Serine, tyrosine and tryptophan at work: a nanobody against a SufE family protein

The target is a SufE family protein from Sessilibacter corallicola, and the binder is a nanobody of 113 residues, each chain numbered sequentially from its first residue as shown.

Target sequence: MKAESQFFDMSAVDINQLHQAKGWQQKYKLLLRWGKLIQPDCAIRIDDFKLNACEANTWVKCTKLLENSDPILTIRFDSESSVVKGLGILILYHCHEKSFEAVRDFDLDGLMTDLQLTSHLSPSRVNGFLSLWTAVKSFCKHH

Starting binder sequence: QVQLQESGGGLVQPGGSLRLSCAASGTSSRLYYAGWYRQAPGKERELVASIFNSGSTYYAESVEGRFTISRDNVKNTLYLQMNSLKPEDTAMYYCRDFYRSSWGQGTQVTVSS

Computed backbone of the complex, before any changes:
Amino acid sequence: MKAESQFFDMSAVDINQLHQAKGWQQKYKLLLRWGKLIQPDCAIRIDDFKLNACEANTWVKCTKLLENSDPILTIRFDSESSVVKGLGILILYHCHEKSFEAVRDFDLDGLMTDLQLTSHLSPSRVNGFLSLWTAVKSFCKHH
Amino acid sequence: QVQLQESGGGLVQPGGSLRLSCAASGTSSRLYYAGWYRQAPGKERELVASIFNSGSTYYAESVEGRFTISRDNVKNTLYLQMNSLKPEDTAMYYCRDFYRSSWGQGTQVTVSS
Repeated sequence: MKAESQFFDMSAVDINQLHQAKGWQQKYKLLLRWGKLIQPDCAIRIDDFKLNACEANTWVKCTKLLENSDPILTIRFDSESSVVKGLGILILYHCHEKSFEAVRDFDLDGLMTDLQLTSHLSPSRVNGFLSLWTAVKSFCKHH
Repeated sequence: QVQLQESGGGLVQPGGSLRLSCAASGTSSRLYYAGWYRQAPGKERELVASIFNSGSTYYAESVEGRFTISRDNVKNTLYLQMNSLKPEDTAMYYCRDFYRSSWGQGTQVTVSS
């Protein structure tokens, strides 16, 4: 069963706009706008899926699907922080419904460096965002 | 690890054409999302064109209509067809794998009469 993205539709996300935006404020406006695509997902708002390192309540559920023996990652993600949702778009865009191989190839640190976004975020928001990434990587490593 | 190797640069007259290639190799070399940058002497590196996993493309205003980016997913190769070249296009051209944040070493394009 696909964990269908009934809670978000990534087709509206145009990563080119993010790379071309002039300055961190425009980049954040785009990310916040795209973060609104993530609909509330009350079914995952339980302690089993809660990210403990995130100051804002944030939940992630990863699932493996096999398509012709190829492991495919699906992600359900919710947060009470609009900033964490916006940053989470970067992970969802690159990892949701992608093969485990593609997820392993993705360099989030490099992307954040290219976008020059981290110097304008509070440490708690950066840590929450990175805890999501750690959970995704750990899931693909161990399953 | 992915290794990116550009080729196809050279000296060409204004109005001419060149096709740049960027071959990806290594243990995982599929190009999901990639692009071309260029850097002219004394200037900062600028994004010229990119192609996304969906096939959507971007072009800098200065090259739109003259340059075409494409990707061959079987060969793991990125291309830049450059037509109607101008002296202002003279630069070192670099392949970028955005997904893995990898750079090639560059290929020189020189447009002069």

Every structure and every binding effect described here is computed, not measured at the bench.

The first candidate carries S to W at position 101, in CDR3 of the binder. Its association with the target is predicted to be favored over the starting design. The start has no trustworthy modelled placement, so the old serine's contacts are unknown. In the new model, W101 lies against the target's H19, D107, G110, L111 and D114, and hydrogen-bonds to the backbone of D107. A likely reason is that the large aromatic ring covers far more surface than a serine can. The change is kept, and this candidate becomes the current lead.

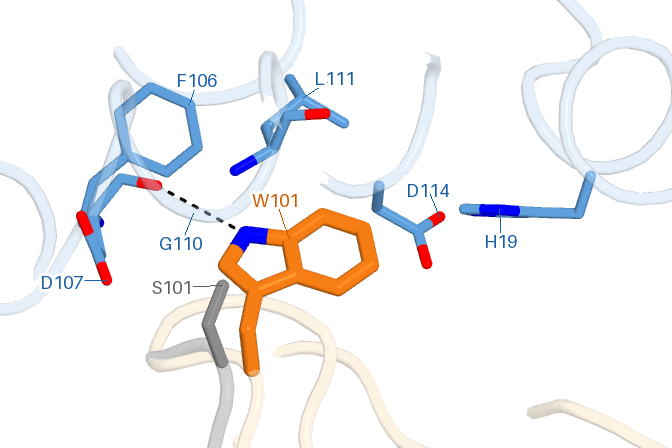
Close-up of S to W at position 101 of the binder, with the old side chain in gray, the new one in orange and target residues H19, F106, D107, G110, L111 and D114 in blue. The close-ups each come from a single predicted structure, whose polar contacts are dashed; the description keeps to bonds found in a majority of the models.

The next candidate combines S to N at position 50 and Y to A at position 58, both in CDR2, with Y to D at position 99 in CDR3. Together these changes are predicted to reduce affinity for the target greatly. In the current lead, S50 hydrogen-bonds to the target's N16, while Y58 lies against N16 and Q20 and hydrogen-bonds to Q20. Y99 sits against H94, A102 and F106, hydrogen-bonds to the backbone of H94, and pairs backbone to backbone with D107. The candidate has no reliable placement, so its own contacts cannot be read. Losing two large aromatic side chains at once may well contribute, but the three changes cannot be separated. The lead stays as it was.

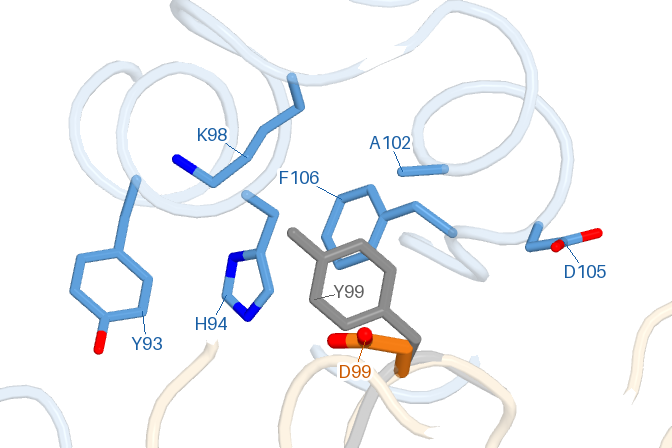
Close-up of Y to D at position 99, laid onto the earlier design's pose, with target residues Y93, H94, K98, A102, D105 and F106.

Another triple candidate has Y to H at position 58, R to I at position 96 and F to Q at position 98, the last two in CDR3. In silico, the set should lower affinity for the target by a wide margin. In the lead, Y58 touches N16 and Q20 as before, R96 forms a salt bridge with the target's D114, and F98 rests on H19. No dependable model exists for the candidate. Isoleucine carries no charge and cannot keep the salt bridge, which is a plausible part of the loss, though not one this candidate isolates. None of the three is carried forward.

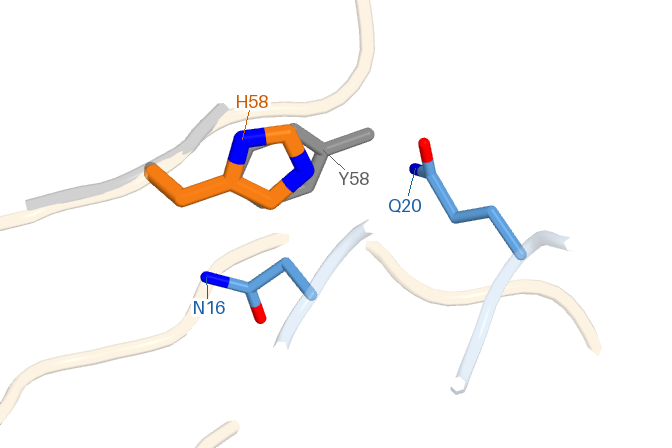
Close-up of Y to H at position 58, laid onto the earlier design's pose, with target residues N16 and Q20.

Next comes a single change in CDR1, S to E at position 28. Swap in this glutamate and the binder ends up, by prediction, a much weaker one. S28 hydrogen-bonds to the target's D105 in the lead; the glutamate has no placement that can be trusted. Two acidic side chains close together tend to repel, which may explain the result. The lead keeps its serine.

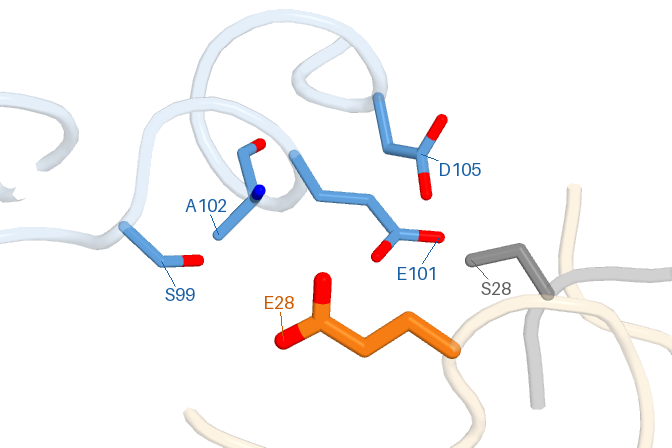
Close-up of S to E at position 28, with target residues S99, E101, A102 and D105.

The following candidate changes only position 99, from Y to R. Its association with the target is predicted to be strongly disfavored relative to the current lead. The tyrosine's contacts with H94, A102 and F106, and its pairing with D107, have no confirmed replacement, because the model of the variant is not dependable. Arginine is long and positively charged, which might seem to suit a target surface with acidic residues. The outcome suggests that charge does not make up for the lost aromatic ring. The lead is unchanged.

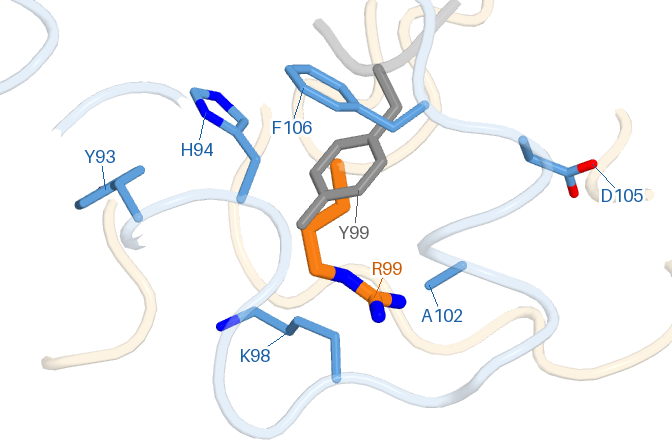
Close-up of Y to R at position 99, with target residues Y93, H94, K98, A102, D105 and F106.

The next candidate joins Y to T at position 33 in CDR1 with F to H at position 98 and Y to H at position 99. The combined substitution is predicted to reduce affinity for the target severely. In the lead, Y33 lies against the target's I15 and Y93 and hydrogen-bonds to N16, F98 covers H19, and Y99 holds the contacts already described. The variant's placement is too uncertain to show what replaces them. All three new side chains are smaller, so lost contact area is a reasonable suspicion, but no one change can be blamed from this candidate. The lead remains.

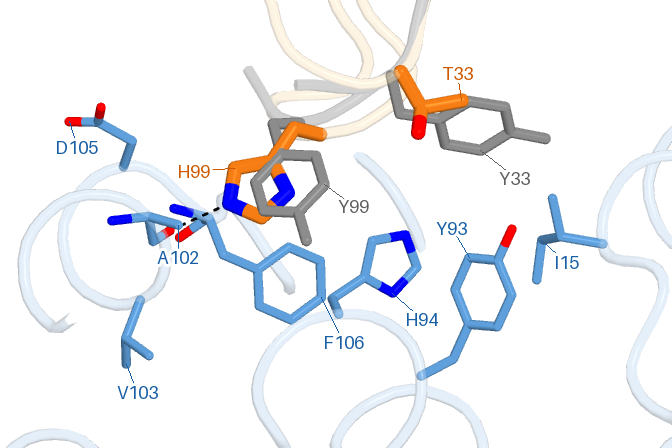
Close-up of Y to H at position 99 and Y to T at position 33, with target residues I15, Y93, H94, A102, V103, D105 and F106.

Three changes again: S to A at position 28, R to Y at position 30, also in CDR1, and Y to H at position 99. In silico, the trio should lower affinity for the target by a large amount. S28 gives up its hydrogen bond to D105, since alanine's side chain cannot form one, and R30 gives up a salt bridge with the target's E101, since tyrosine is not positively charged. Both losses could matter, as could the change at Y99, and the contributions stay tangled. The variant itself has no confident model, and the lead carries on.

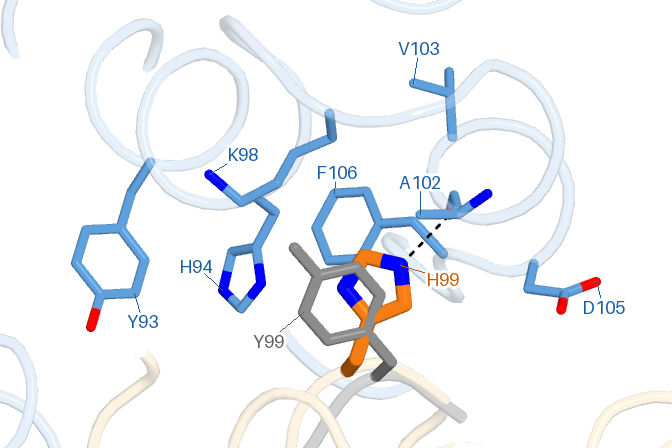
Close-up of Y to H at position 99, with target residues Y93, H94, K98, A102, V103, D105 and F106.

A single change in CDR2 follows, T to I at position 57. Swap it in and the binder ends up a stronger one, by prediction. Neither the threonine nor the isoleucine makes a steady contact with the target, and nearby N53 even loses its packing against the target's K98. The contacts therefore do not explain the gain. The isoleucine is kept, and this candidate, with W101 and I57, is the current lead.

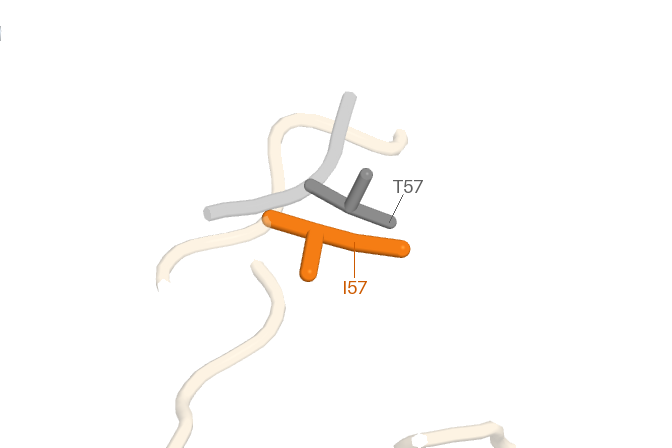
Close-up of T to I at position 57, where no target residue is close enough to be drawn.

The next candidate carries Y to N at position 32, Y to H at position 33 and Y to H at position 99. Its association with the target is predicted to be heavily disfavored relative to the current lead. Y32 lies against E101, A102 and D105 of the target and hydrogen-bonds to D105. Y33 touches I15 and hydrogen-bonds to N16, and Y99 keeps its place by H94, A102, F106 and D107. Three tyrosines are replaced by smaller side chains, which probably costs contact area, but their shares cannot be told apart. With no trustworthy model of the variant, nothing more can be read, and the lead stands.

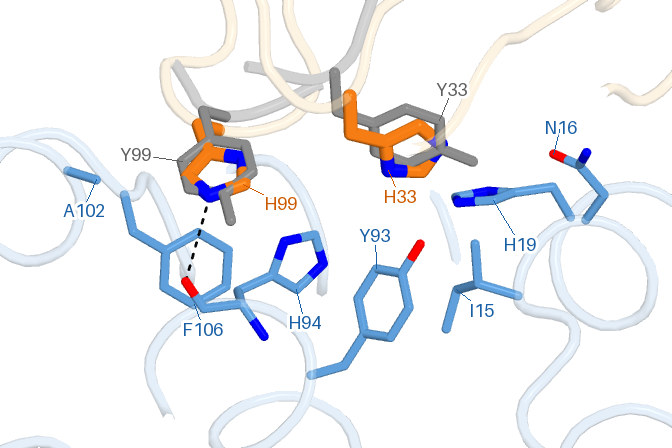
Close-up of Y to H at position 99 and Y to H at position 33, with target residues I15, N16, H19, Y93, H94, A102 and F106.

Here Y to H at position 99 is tried alone. The substitution is predicted to reduce affinity for the target greatly. Histidine is aromatic and polar, yet it is smaller than tyrosine and lacks its hydroxyl group, so it may not fill the same place beside H94, A102 and F106. The model does not settle where it goes. This result shows that the histidine is enough by itself to produce a large predicted loss, although it does not clear the changes that accompanied it earlier. The lead keeps Y99.

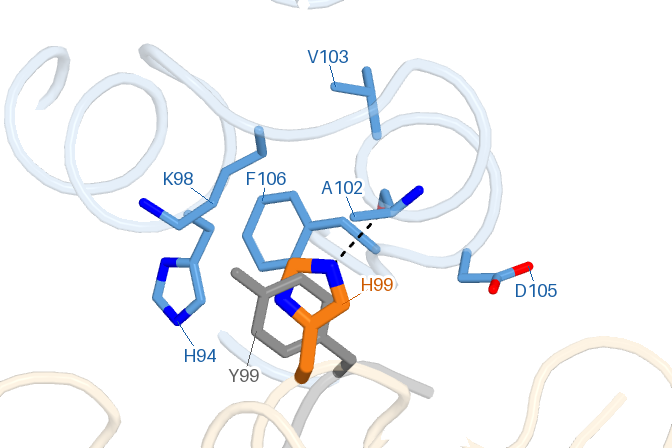
Close-up of Y to H at position 99, with target residues H94, K98, A102, V103, D105 and F106.

Now position 58 is changed alone, from Y to G. In silico, this should lower affinity for the target substantially. In the current lead, Y58 rests against N16 and Q20. Glycine has no side chain with which to do so, and that missing surface is the likely cause in this setting. The variant has no reliable placement, and the lead stays put.

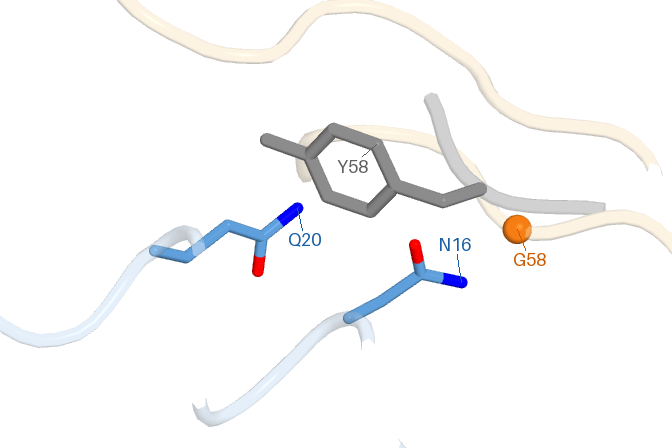
Close-up of Y to G at position 58, with target residues N16 and Q20.

The next single change is S to G at position 50. Swap it in and the binder ends up, by prediction, far weaker. S50 hydrogen-bonds to the target's N16, and glycine has no side chain to take over that bond, which may account for the loss. No confident model shows otherwise, and the serine is retained.

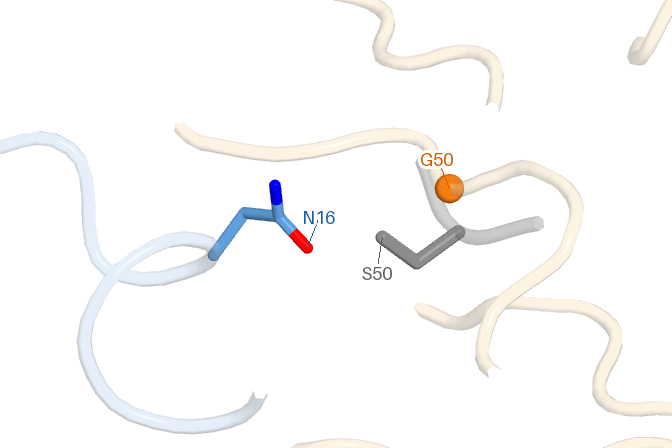
Close-up of S to G at position 50, with target residue N16.

Position 28 returns with S to T. The candidate's association with the target is predicted to be strongly disfavored relative to the current lead. This time the contacts can be read: T28 keeps the hydrogen bond to D105 and also lies against it. On contacts alone the threonine looks at least as good as the serine, so they do not explain the result. The lead is not replaced.

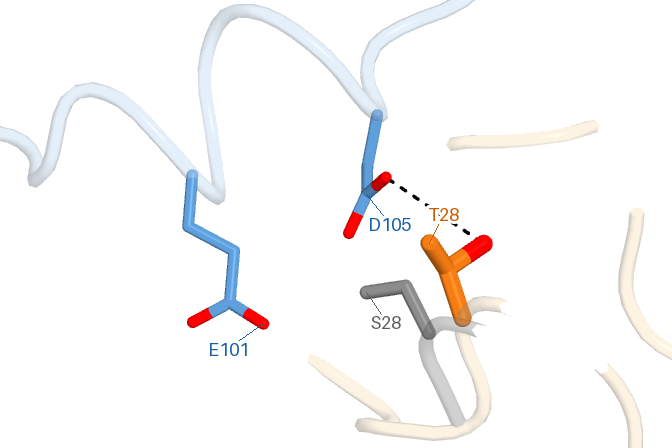
Close-up of S to T at position 28, with target residues E101 and D105.

The same position is then changed from S to L. The substitution is predicted to reduce affinity for the target by a wide margin. Leucine is greasy and cannot hydrogen-bond through its side chain, so it is a poor partner for the charged D105, a plausible reason for the loss. Its placement is unresolved, and S28 remains in the lead.

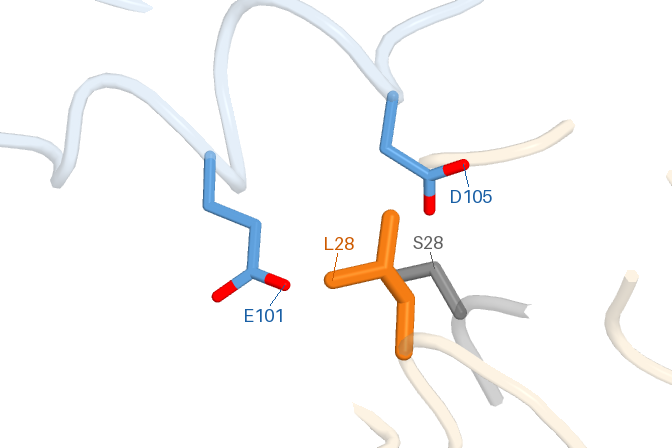
Close-up of S to L at position 28, with target residues E101 and D105.

The next candidate combines Y to A at position 33, F to Y at position 52 in CDR2, and Y to G at position 58. In silico, the set should raise affinity for the target by a large amount. A33 has no steady contact where Y33 touched I15 and hydrogen-bonded to N16, and G58 only grazes N16. At position 52, F52 lay against Y93 and K98, whereas Y52 lies against I15, H19, Y93 and H94 and hydrogen-bonds to both histidines. Elsewhere, L47 now covers H19 and Q20, and S56 hydrogen-bonds to N16, while W101 no longer touches H19. Perhaps the smaller residues at 33 and 58 make room for these contacts, but the three changes were not tested apart in this setting. All three are adopted.

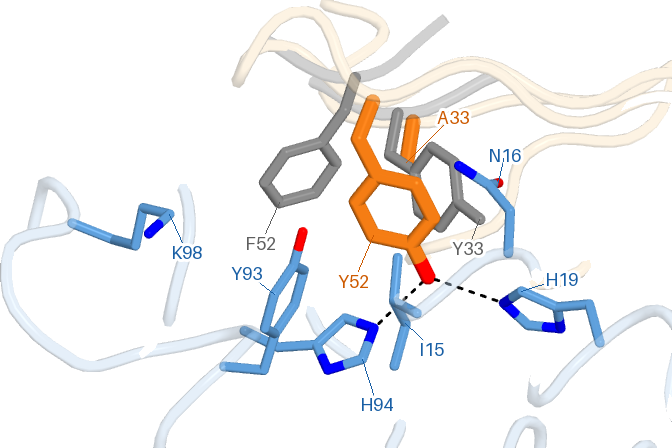
Close-up of F to Y at position 52 and Y to A at position 33, with target residues I15, N16, H19, Y93, H94 and K98.

That candidate is the overall best, predicted to be far better than the starting design. It carries Y33A, F52Y, T57I, Y58G and S101W.

Best binder sequence: QVQLQESGGGLVQPGGSLRLSCAASGTSSRLYAAGWYRQAPGKERELVASIYNSGSIGYAESVEGRFTISRDNVKNTLYLQMNSLKPEDTAMYYCRDFYRWSWGQGTQVTVSS

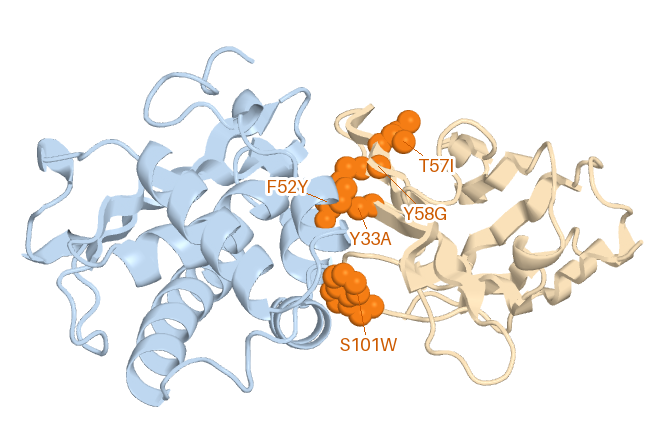
The whole final complex, with the target in pale blue, the binder in pale orange and the side chains that differ from the start as orange spheres.

What this target wants from a binder, as far as the predictions go, is aromatic surface combined with well-placed polar and positive groups. Y99 is the clearest case: aspartate, arginine and histidine all accompany large predicted losses, the last two even when tried alone, so a full tyrosine is favored beside H94, A102, D105 and F106. A tryptophan at 101 is favored against D107, G110, L111 and D114. A tyrosine at 52 suits the pocket of I15, H19, Y93 and H94, though its benefit was seen only alongside two other changes.

The target's acidic residues are met by arginines: R30 with E101, R96 with D114 and R100 with D105. Keeping these positive charges is sensible, but R30 and R96 were changed only in combinations, and R100 never was. The same caution covers Y32, which meets A102 and D105, and F98, which covers H19.

Serine is favored at 28, by D105, and at 50, by N16. At 28, glutamate, leucine and even threonine each do much worse alone, so neither an acid, a greasy side chain nor a slightly larger polar one is advisable. At 50, glycine alone does much worse, and asparagine appeared only in a losing group.

Position 58 teaches that context matters. Glycine there is predicted to be harmful alone, yet it belongs to the best design when A33 and Y52 are present. It is best treated as part of that set, not as a change to borrow singly. Isoleucine at 57 is favored too, for reasons the contacts do not reveal.